The starting design is a 64-residue helical minibinder set against a bacterial GatB/YqeY domain-containing protein.

Target sequence: MTREMDTMTIRERIQEAIKEATKARDHARLETLRMAKGALLLKEKEKAKGLGISDAESVEVLRSEVRKRRQSLEIYEEHDRPNEVEGLKGEIAVLEEFLPKQLSEADLEDRVRAYLAEHPEMNHPGKLTGAMKKELGDAADGKMLNEVCKKVLA

Starting binder: QEKEDIPEEELKILNIALEEFRKDPSPKRFEIVTREPRNFFSPAGLKYFLKEVDKIEEEAKKAQ

Computed backbone of the complex, before any changes:
């Protein structure tokens, strides 16, 4: 196990997971991982000049794949297809391994209010959002954080 | 009311899957026809697909 895990891109992490799933003969996991790799490659192919995919773009692609599966999961549930539901739940779990853990709206609000208590001069939505992004990193969804900061300052 | 618009390319895929299922409308065949494309269907397309599957299954039961 290398000590490079903090520097690995999402694409690299998926490739390593494919190697491990192959060794483990975990066919369902491997199928999901290959599908995720394919989605990233497709996004990369759509870019002008053949530019590589960034981690931010990878997160967007994987979140889109999760949303599609959640929509399908709801429809399969409505049609009493439990095997497909269980399959989709497994796929979602695999995809989410590569996504940043995110704070809930309630958690973000608590964090923002605590920050303002210590830094009352940060009374502008843009500055507050920027400061909170620096504090929370990938744990905060950018759109949700911006909305929470606006709400707290109102 | 009216059926949601399903993209023409998606409808082609759905109809191929439905024809494969009609040849042998079993739970095993259902798994096979849904395995690869299930994550590319729009919500409207998936609803259409499952309604047609239900019809095919009903028809197969009446024929027995």
């Amino acid at each position: 196990m290398t000590r490079e895990m903090d520097t690995m891109t999402i694409r690299e992490r998926i490739q390593e997971a494919i190697k491990e799933a192959t060794k483990a003969r975990d066919h369902a996991r491997l199928e999901t991982l290959r599908m995720a790799k394919g989605a990233l490659l497709l996004k990369e192919k759509e870019k002008a000049k053949g530019l590589g995919i960034s981690d931010a773009e990878s997160v967007e692609v994987l979140r889109s794949e999760v949303r599609k599966r959640r929509q399908s999961l709801e429809i399969y549930e409505e049609h009493d297809r439990p095997n497909e539901v269980e399959g989709l739940k497994g796929e979602i779990a695999v995809l989410e391994e590569f996504l940043p853990k995110q704070l809930s709206e309630a958690d973000l609000e608590d964090r923002v209010r605590a920050y303002l208590a210590e830094h009352p001069e940060m009374n502008h939505p843009g500055k507050l959002t920027g400061a909170m992004k620096k504090e929370l990193g990938d744990a905060a969804d950018g759109k949700m954080l911006n909305e929470v900061c606006k709400k707290v300052l109102a | 009311q009216e059926k949601e618009d399903i993209p023409e390319e998606e409808l082609k895929i759905l109809n191929i899957a439905l024809e494969e299922f009609r040849k042998d409308p079993s739970p095993k065949r259902f798994e096979i026809v849904t395995r690869e494309p299930r994550n590319f269907f729009s919500p409207a397309g998936l609803k259409y697909f499952l309604k047609e599957v239900d019809k095919i299954e009903e028809e197969a039961k009446k024929a027995q």

The binder rests mainly on its third helix. L46 lies against target S72, I75 and Y76, K47 against target I75, and L50 against target I75, Y76 and H79, while D54 and E57 form salt bridges with target R81. From helix 2, F30 meets target R81 and E84. In the following loop, R38 touches target L88 and pairs with target E91.

All structures and changes in binding described here are computed predictions, not measurements. Each round edits the parent sequence, meaning the best binder so far.

## Round 1: E4K+V33M

Neither E4, in the opening loop, nor V33, in helix 2, has a steady target contact. The model reports improved binding for E4K+V33M, and this becomes the parent sequence. The new side chains also stay off the target, but binder T34 now meets target Y76, and binder R35 forms a salt bridge with target E31. The benefit may come indirectly, from how helix 2 settles.

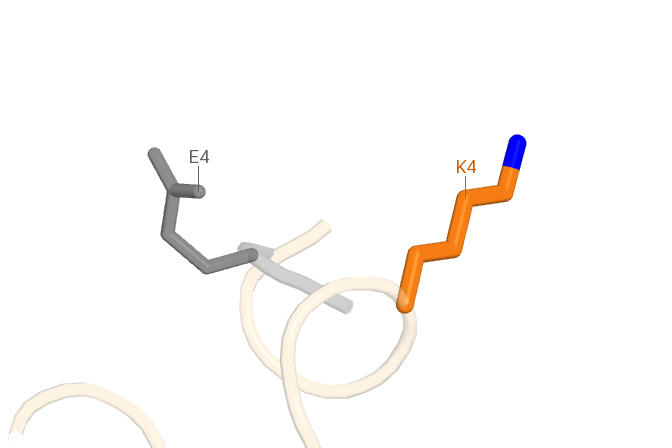
E4K, old binder overlaid on the new pose, with the old side chain gray and the new orange; target residues, blue in other close-ups, are too distant to draw. Dashes in these pictures mark polar contacts in a single prediction; only those that persist from model to model count as bonds in the text.

## Round 2: L46D+L50V

These helix 3 leucines together cover target S72, I75, Y76 and H79. Under L46D+L50V, predicted affinity falls sharply. No reliable pose emerges. Burying a carboxylate against I75 and Y76 is probably costly, and the shorter valine may leave a gap.

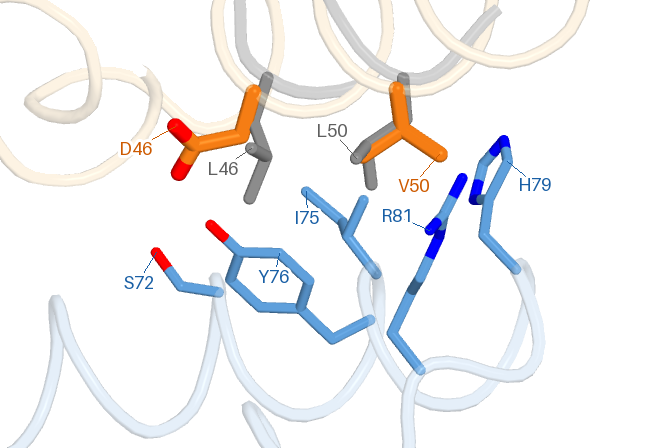
L46D+L50V overlaid on the earlier pose, with target S72, I75, Y76, H79 and R81.

## Round 3: P43W+K51R

In helix 3, P43 rests on target Q71 and K51 grazes target H79. Applied to this binder, P43W+K51R is predicted to be highly detrimental. The variant cannot be placed with confidence. Proline suits the start of a helix, and tryptophan may be too bulky here, though K51R could share the blame.

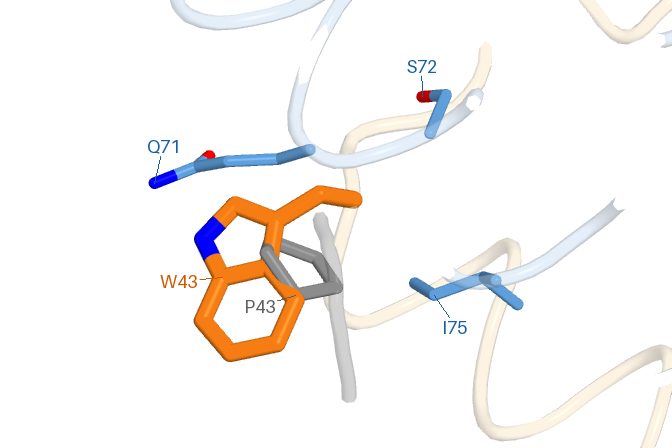
P43W with target Q71, S72 and I75.

## Round 4: N15D+E31A

N15, in helix 1, has no lasting target contact, and the binder's E31, in helix 2, brushes target E84. The N15D+E31A variant is predicted to bind more strongly, and both edits are kept. D15 stays off the target, A31 still brushes E84, and binder F40 gains contact with target R69. Removing a negative charge near E84 plausibly eases repulsion, but the edits are not tested separately.

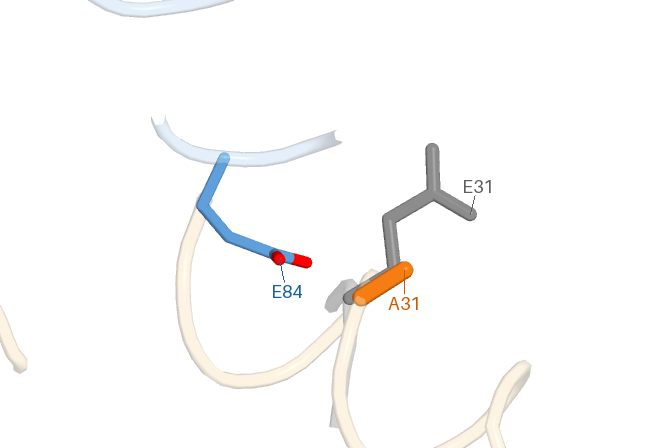
Binder E31A with target E84.

## Round 5: I16A+V53A

I16, in helix 1, has no steady partner on the target, while V53, in helix 3, just reaches target R81. Should I16A+V53A be adopted, the target is expected to be held more weakly. A53 still grazes R81, but binder T34, F40 and P43 lose target E84, R69 and Q71, respectively. Trimming hydrophobic side chains may loosen the helical bundle that positions them.

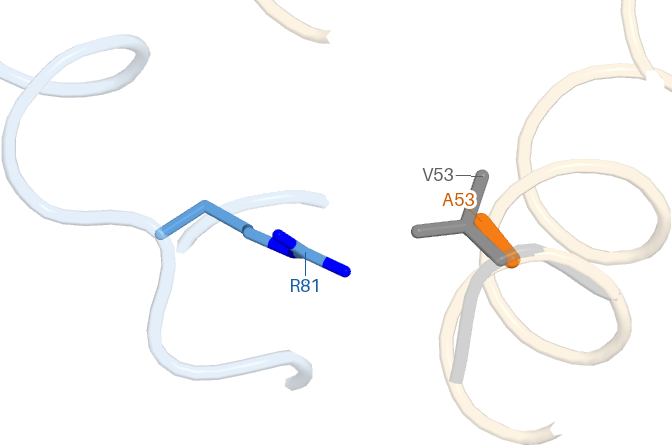
V53A with target R81.

## Round 6: T34S+V53A

T34, in helix 2, sits against target Y76 and E84, and V53 skims target R81. By the model's reckoning, T34S+V53A binds far more weakly than the parent sequence. S34 keeps Y76, adding a backbone hydrogen bond, but loses E84. Binder F30 and R38 gain Y76, and R38 makes a backbone hydrogen bond with target S72, while binder F40 leaves target K68 and R69. The new contacts may reflect a shift into a poorer fit.

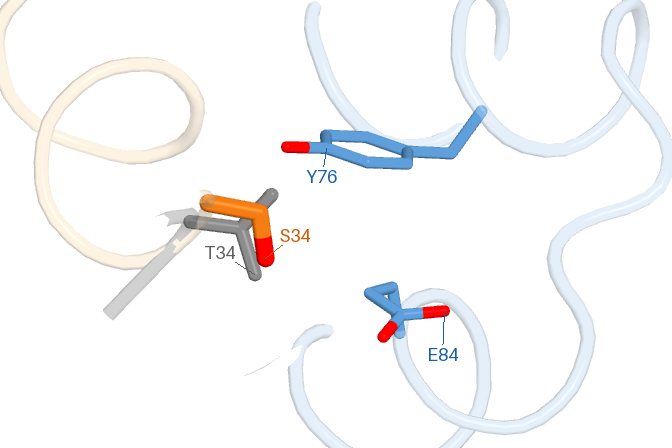
T34S with target Y76 and E84.

## Round 7: K12V+N39L

Neither K12, in helix 1, nor N39, in the loop before helix 3, engages the target steadily. The model reports severely impaired binding for K12V+N39L. The replacements do not engage it either, so contacts leave this result unexplained.

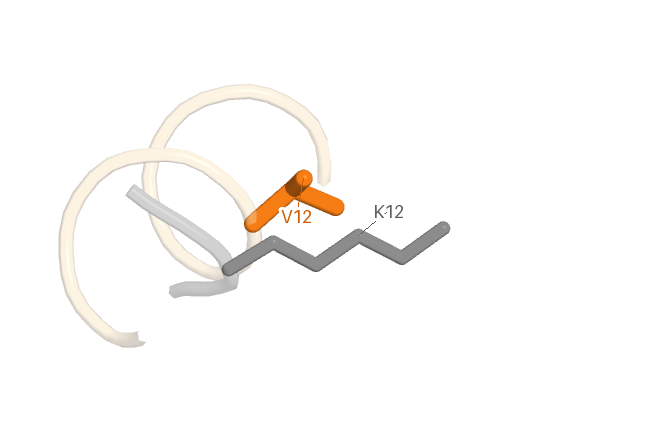
K12V, with no target residue near enough to draw.

## Round 8: K47R+V53F

K47 lies along target I75, and V53 lightly touches target R81. Under K47R+V53F, computed affinity drops steeply. No dependable pose is found. A phenyl ring may overfill the valine's space, or arginine's broad charged tip may suit I75 poorly.

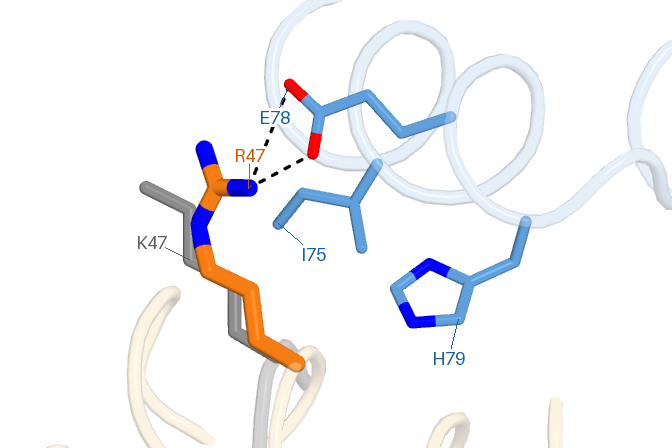
K47R with target I75, E78 and H79.

## Round 9: T34S+F41T

T34 contacts target Y76 and E84, while loop residue F41 grazes target S72. T34S+F41T is predicted to be detrimental to binding. S34 only brushes its partners, and T41 has none. Binder R38 gains a salt bridge with target E91, but F40 and P43 lose target K68, R69 and Q71. Threonine's methyl group and the aromatic ring may both help seat this region.

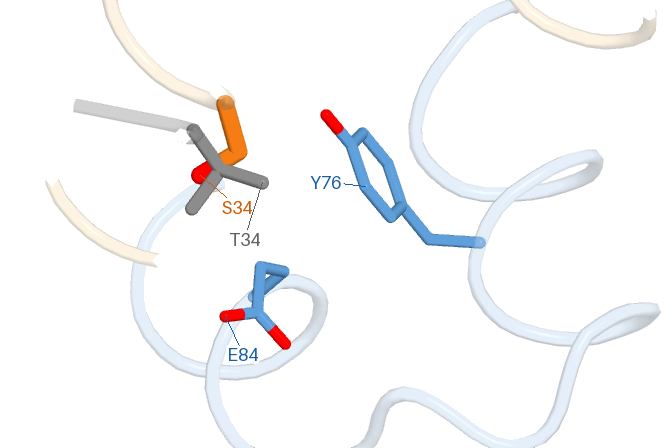
T34S beside target Y76 and E84.

## Round 10: F40N+D54A

Loop residue F40 lies on target K68 and R69, and D54 pairs with target R81. In the model, the F40N+D54A variant binds about as strongly as the parent sequence, which is retained. N40 has no steady contact, A54 scarcely reaches R81, and binder P43 loses target Q71. These interactions appear dispensable, unless one edit offsets the other.

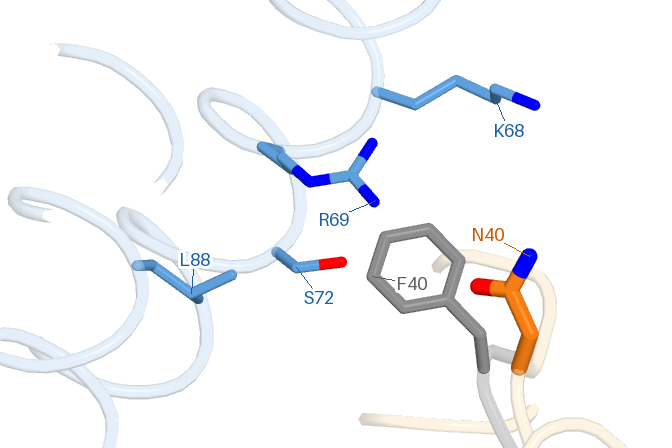
F40N with target K68, R69, S72 and L88.

## Round 11: A31N+T34M

Binder A31 skims target E84, and T34 sits against both E84 and target Y76. Should A31N+T34M be adopted, the predicted hold on the target will be much weaker. The pose becomes uncertain. Both replacements are larger, suggesting that this face of helix 2 has little spare room.

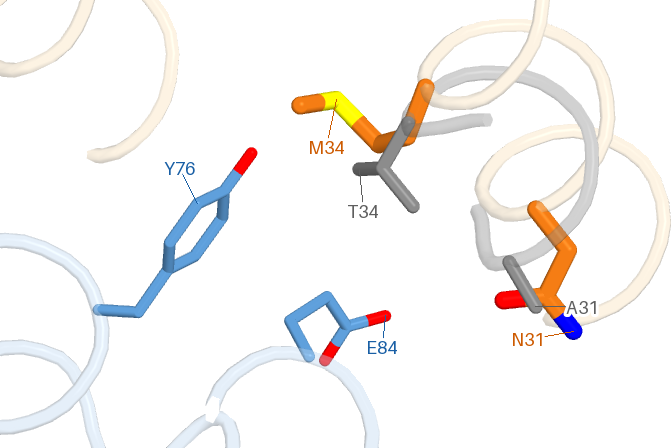
A31N+T34M with target Y76 and E84.

## Round 12: T34Y+L46M

T34 and L46 share target Y76, with T34 also touching target E84, and L46 target S72 and I75. By the model's reckoning, T34Y+L46M is a far weaker binder than the parent sequence. It has no trustworthy pose. Tyrosine may crowd Y76, and flexible methionine may fit less snugly than branched leucine.

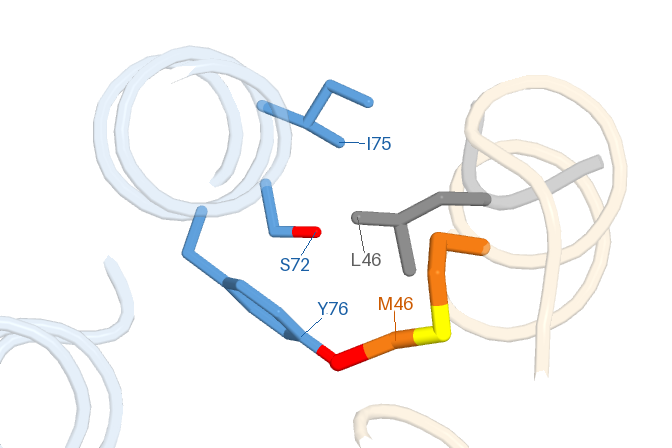
L46M with target S72, I75 and Y76.

## Round 13: T34S+E36H

T34 meets target Y76 and E84, whereas loop residue E36 has no regular partner. The model reports impaired binding for T34S+E36H. S34 retains only Y76, H36 stays free, and binder P43 loses target Q71. Serine keeps the hydroxyl but lacks the methyl group, so poorer packing is again a plausible contributor.

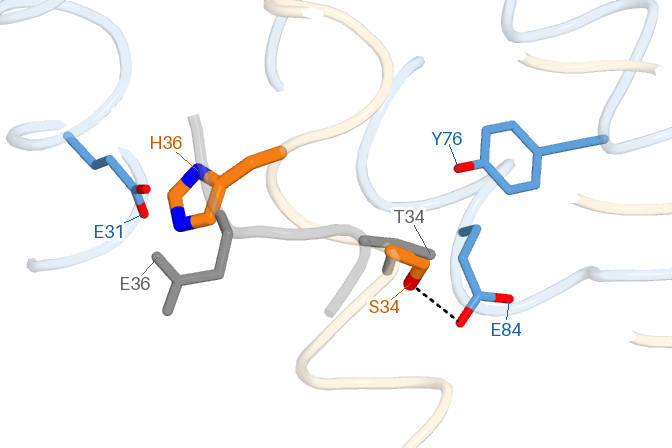
T34S+E36H with target E31, Y76 and E84.

## Round 14: L46Y+V53Y

L46 nestles against target S72, I75 and Y76, and V53 is at the fringe of target R81. Under L46Y+V53Y, modelled affinity moves far downward. No convincing placement is found. The added rings may be too large for helix 3 to lie flush against the target.

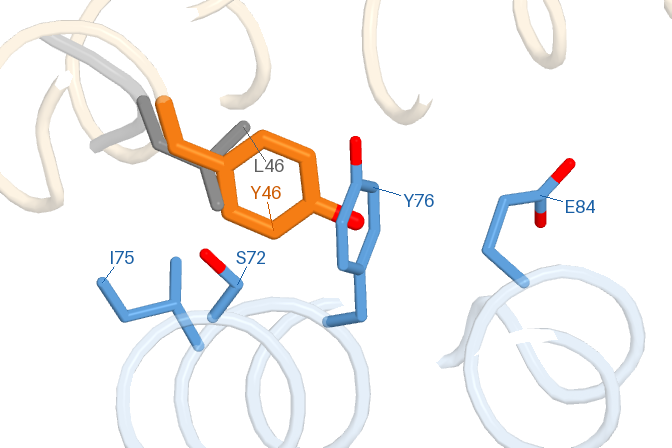
L46Y overlaid on the earlier pose, with target S72, I75, Y76 and E84.

## Round 15: L14V+D54K

L14, in helix 1, makes no steady target contact, while D54 forms a salt bridge with target R81. Applied to this binder, L14V+D54K is predicted to be beneficial, and the variant becomes the parent sequence. Neither new residue holds the target, so contacts do not explain the gain. As in round 10, the bridge seems expendable, perhaps because binder E57 already pairs with R81.

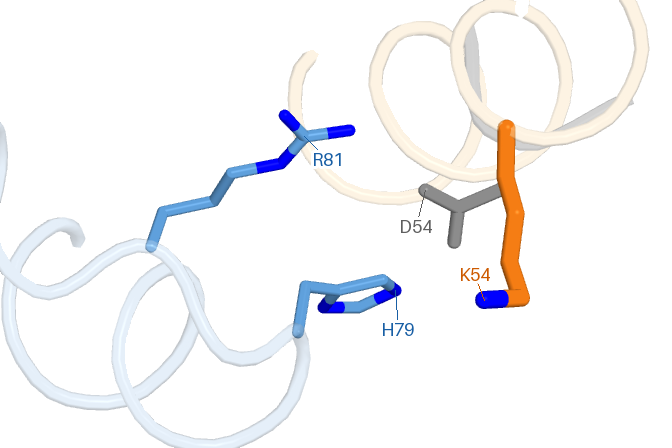
D54K with target H79 and R81.

## Round 16: P37V+N39L

P37 and N39 sit in the loop before helix 3, without lasting target contacts. The P37V+N39L variant is expected to bind less strongly. V37 stays free, and L39 meets target R69, while binder F40 loses both R69 and target K68. Binder T34 hydrogen-bonds to target Y76, and binder R38 gains Y76 and a backbone hydrogen bond with target S72. Without proline's rigidity, the loop may settle less favorably.

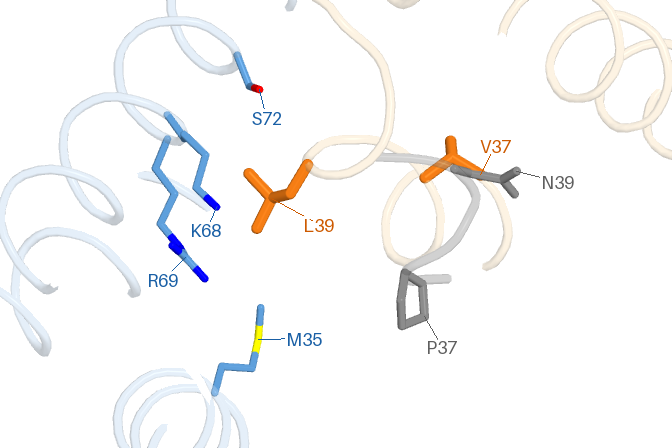
P37V+N39L, old binder overlaid on the new pose, with target M35, K68, R69 and S72.

## Round 17: T34S+N39L

T34 rests on target Y76 and E84, and N39 has no steady partner. Should T34S+N39L be adopted, the target is predicted to be held more weakly. S34 only grazes those residues, L39 finds no partner, and binder F40 loses target K68 and R69. Looser packing is the likely cause, though either edit could produce it.

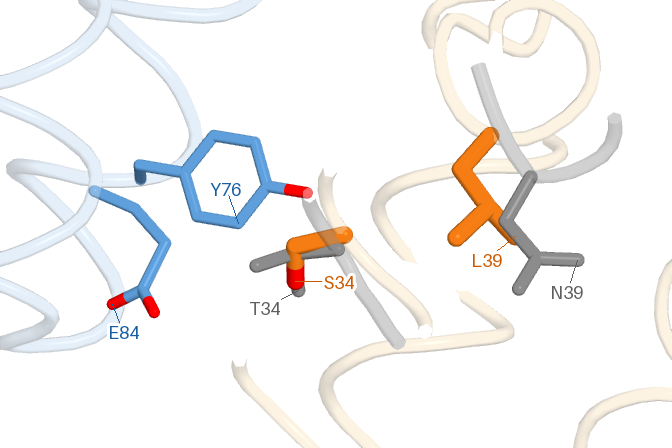
T34S+N39L with target Y76 and E84.

## Round 18: E36H+V53A

E36 does not engage the target, and V53 brushes target R81. By the model's reckoning, E36H+V53A is a weaker binder than the parent sequence. Contacts at the edited positions are unchanged, but binder T34 loses target E84. The same loss in round 5 suggests that V53 helps position helix 2.

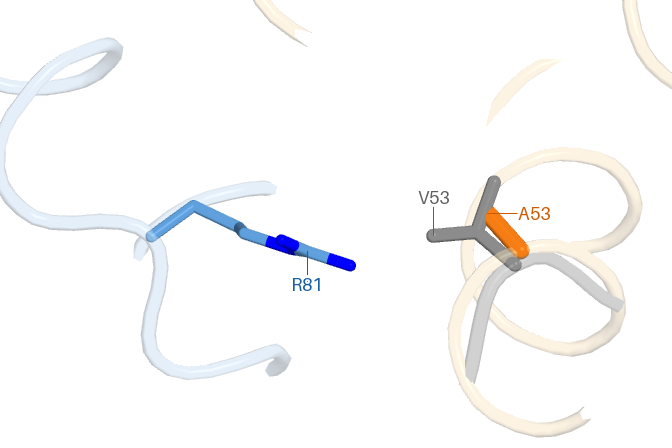
V53A beside target R81.

## The final design

The best design comes from round 15 and carries E4K+L14V+N15D+E31A+V33M+D54K. It is predicted to bind far better than the start, with a confidently modelled interface.

Final binder: QEKKDIPEEELKIVDIALEEFRKDPSPKRFAIMTREPRNFFSPAGLKYFLKEVKKIEEEAKKAQ

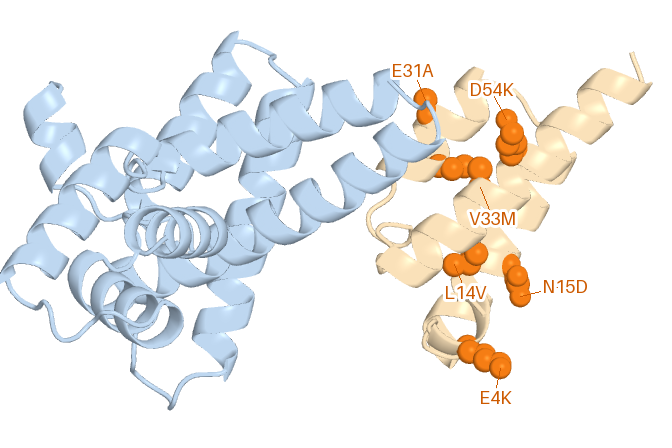
The final complex, target pale blue and binder pale orange, with side chains that differ from the start as orange spheres.

The predictions favor a close fit around target I75 and Y76. In helix 3, L46 covers target S72, I75 and Y76, L50 covers target Y76 and H79, and K47 lies along I75. In helix 2, T34 meets target Y76 and E84, and aromatic F30 meets target R81 and E84. Around this center, binder R35 and E57 supply opposite charges to target E31 and R81. Binder F40, on target K68 and R69, and binder P43, on target Q71, add contacts that seem less essential.

Because the edits come in pairs, preferences at single positions remain inferences. The predictions favor leucine at binder positions 46 and 50, and compact, branched threonine at 34 and valine at 53, where variants with smaller or larger residues all fare worse. Alanine appears to suit binder position 31, and position 54 needs no acid. They argue against charge at 46, aromatic bulk at 34, 43, 46 or 53, and leucine at 39, and for leaving the central packing intact while adjusting the residues around it.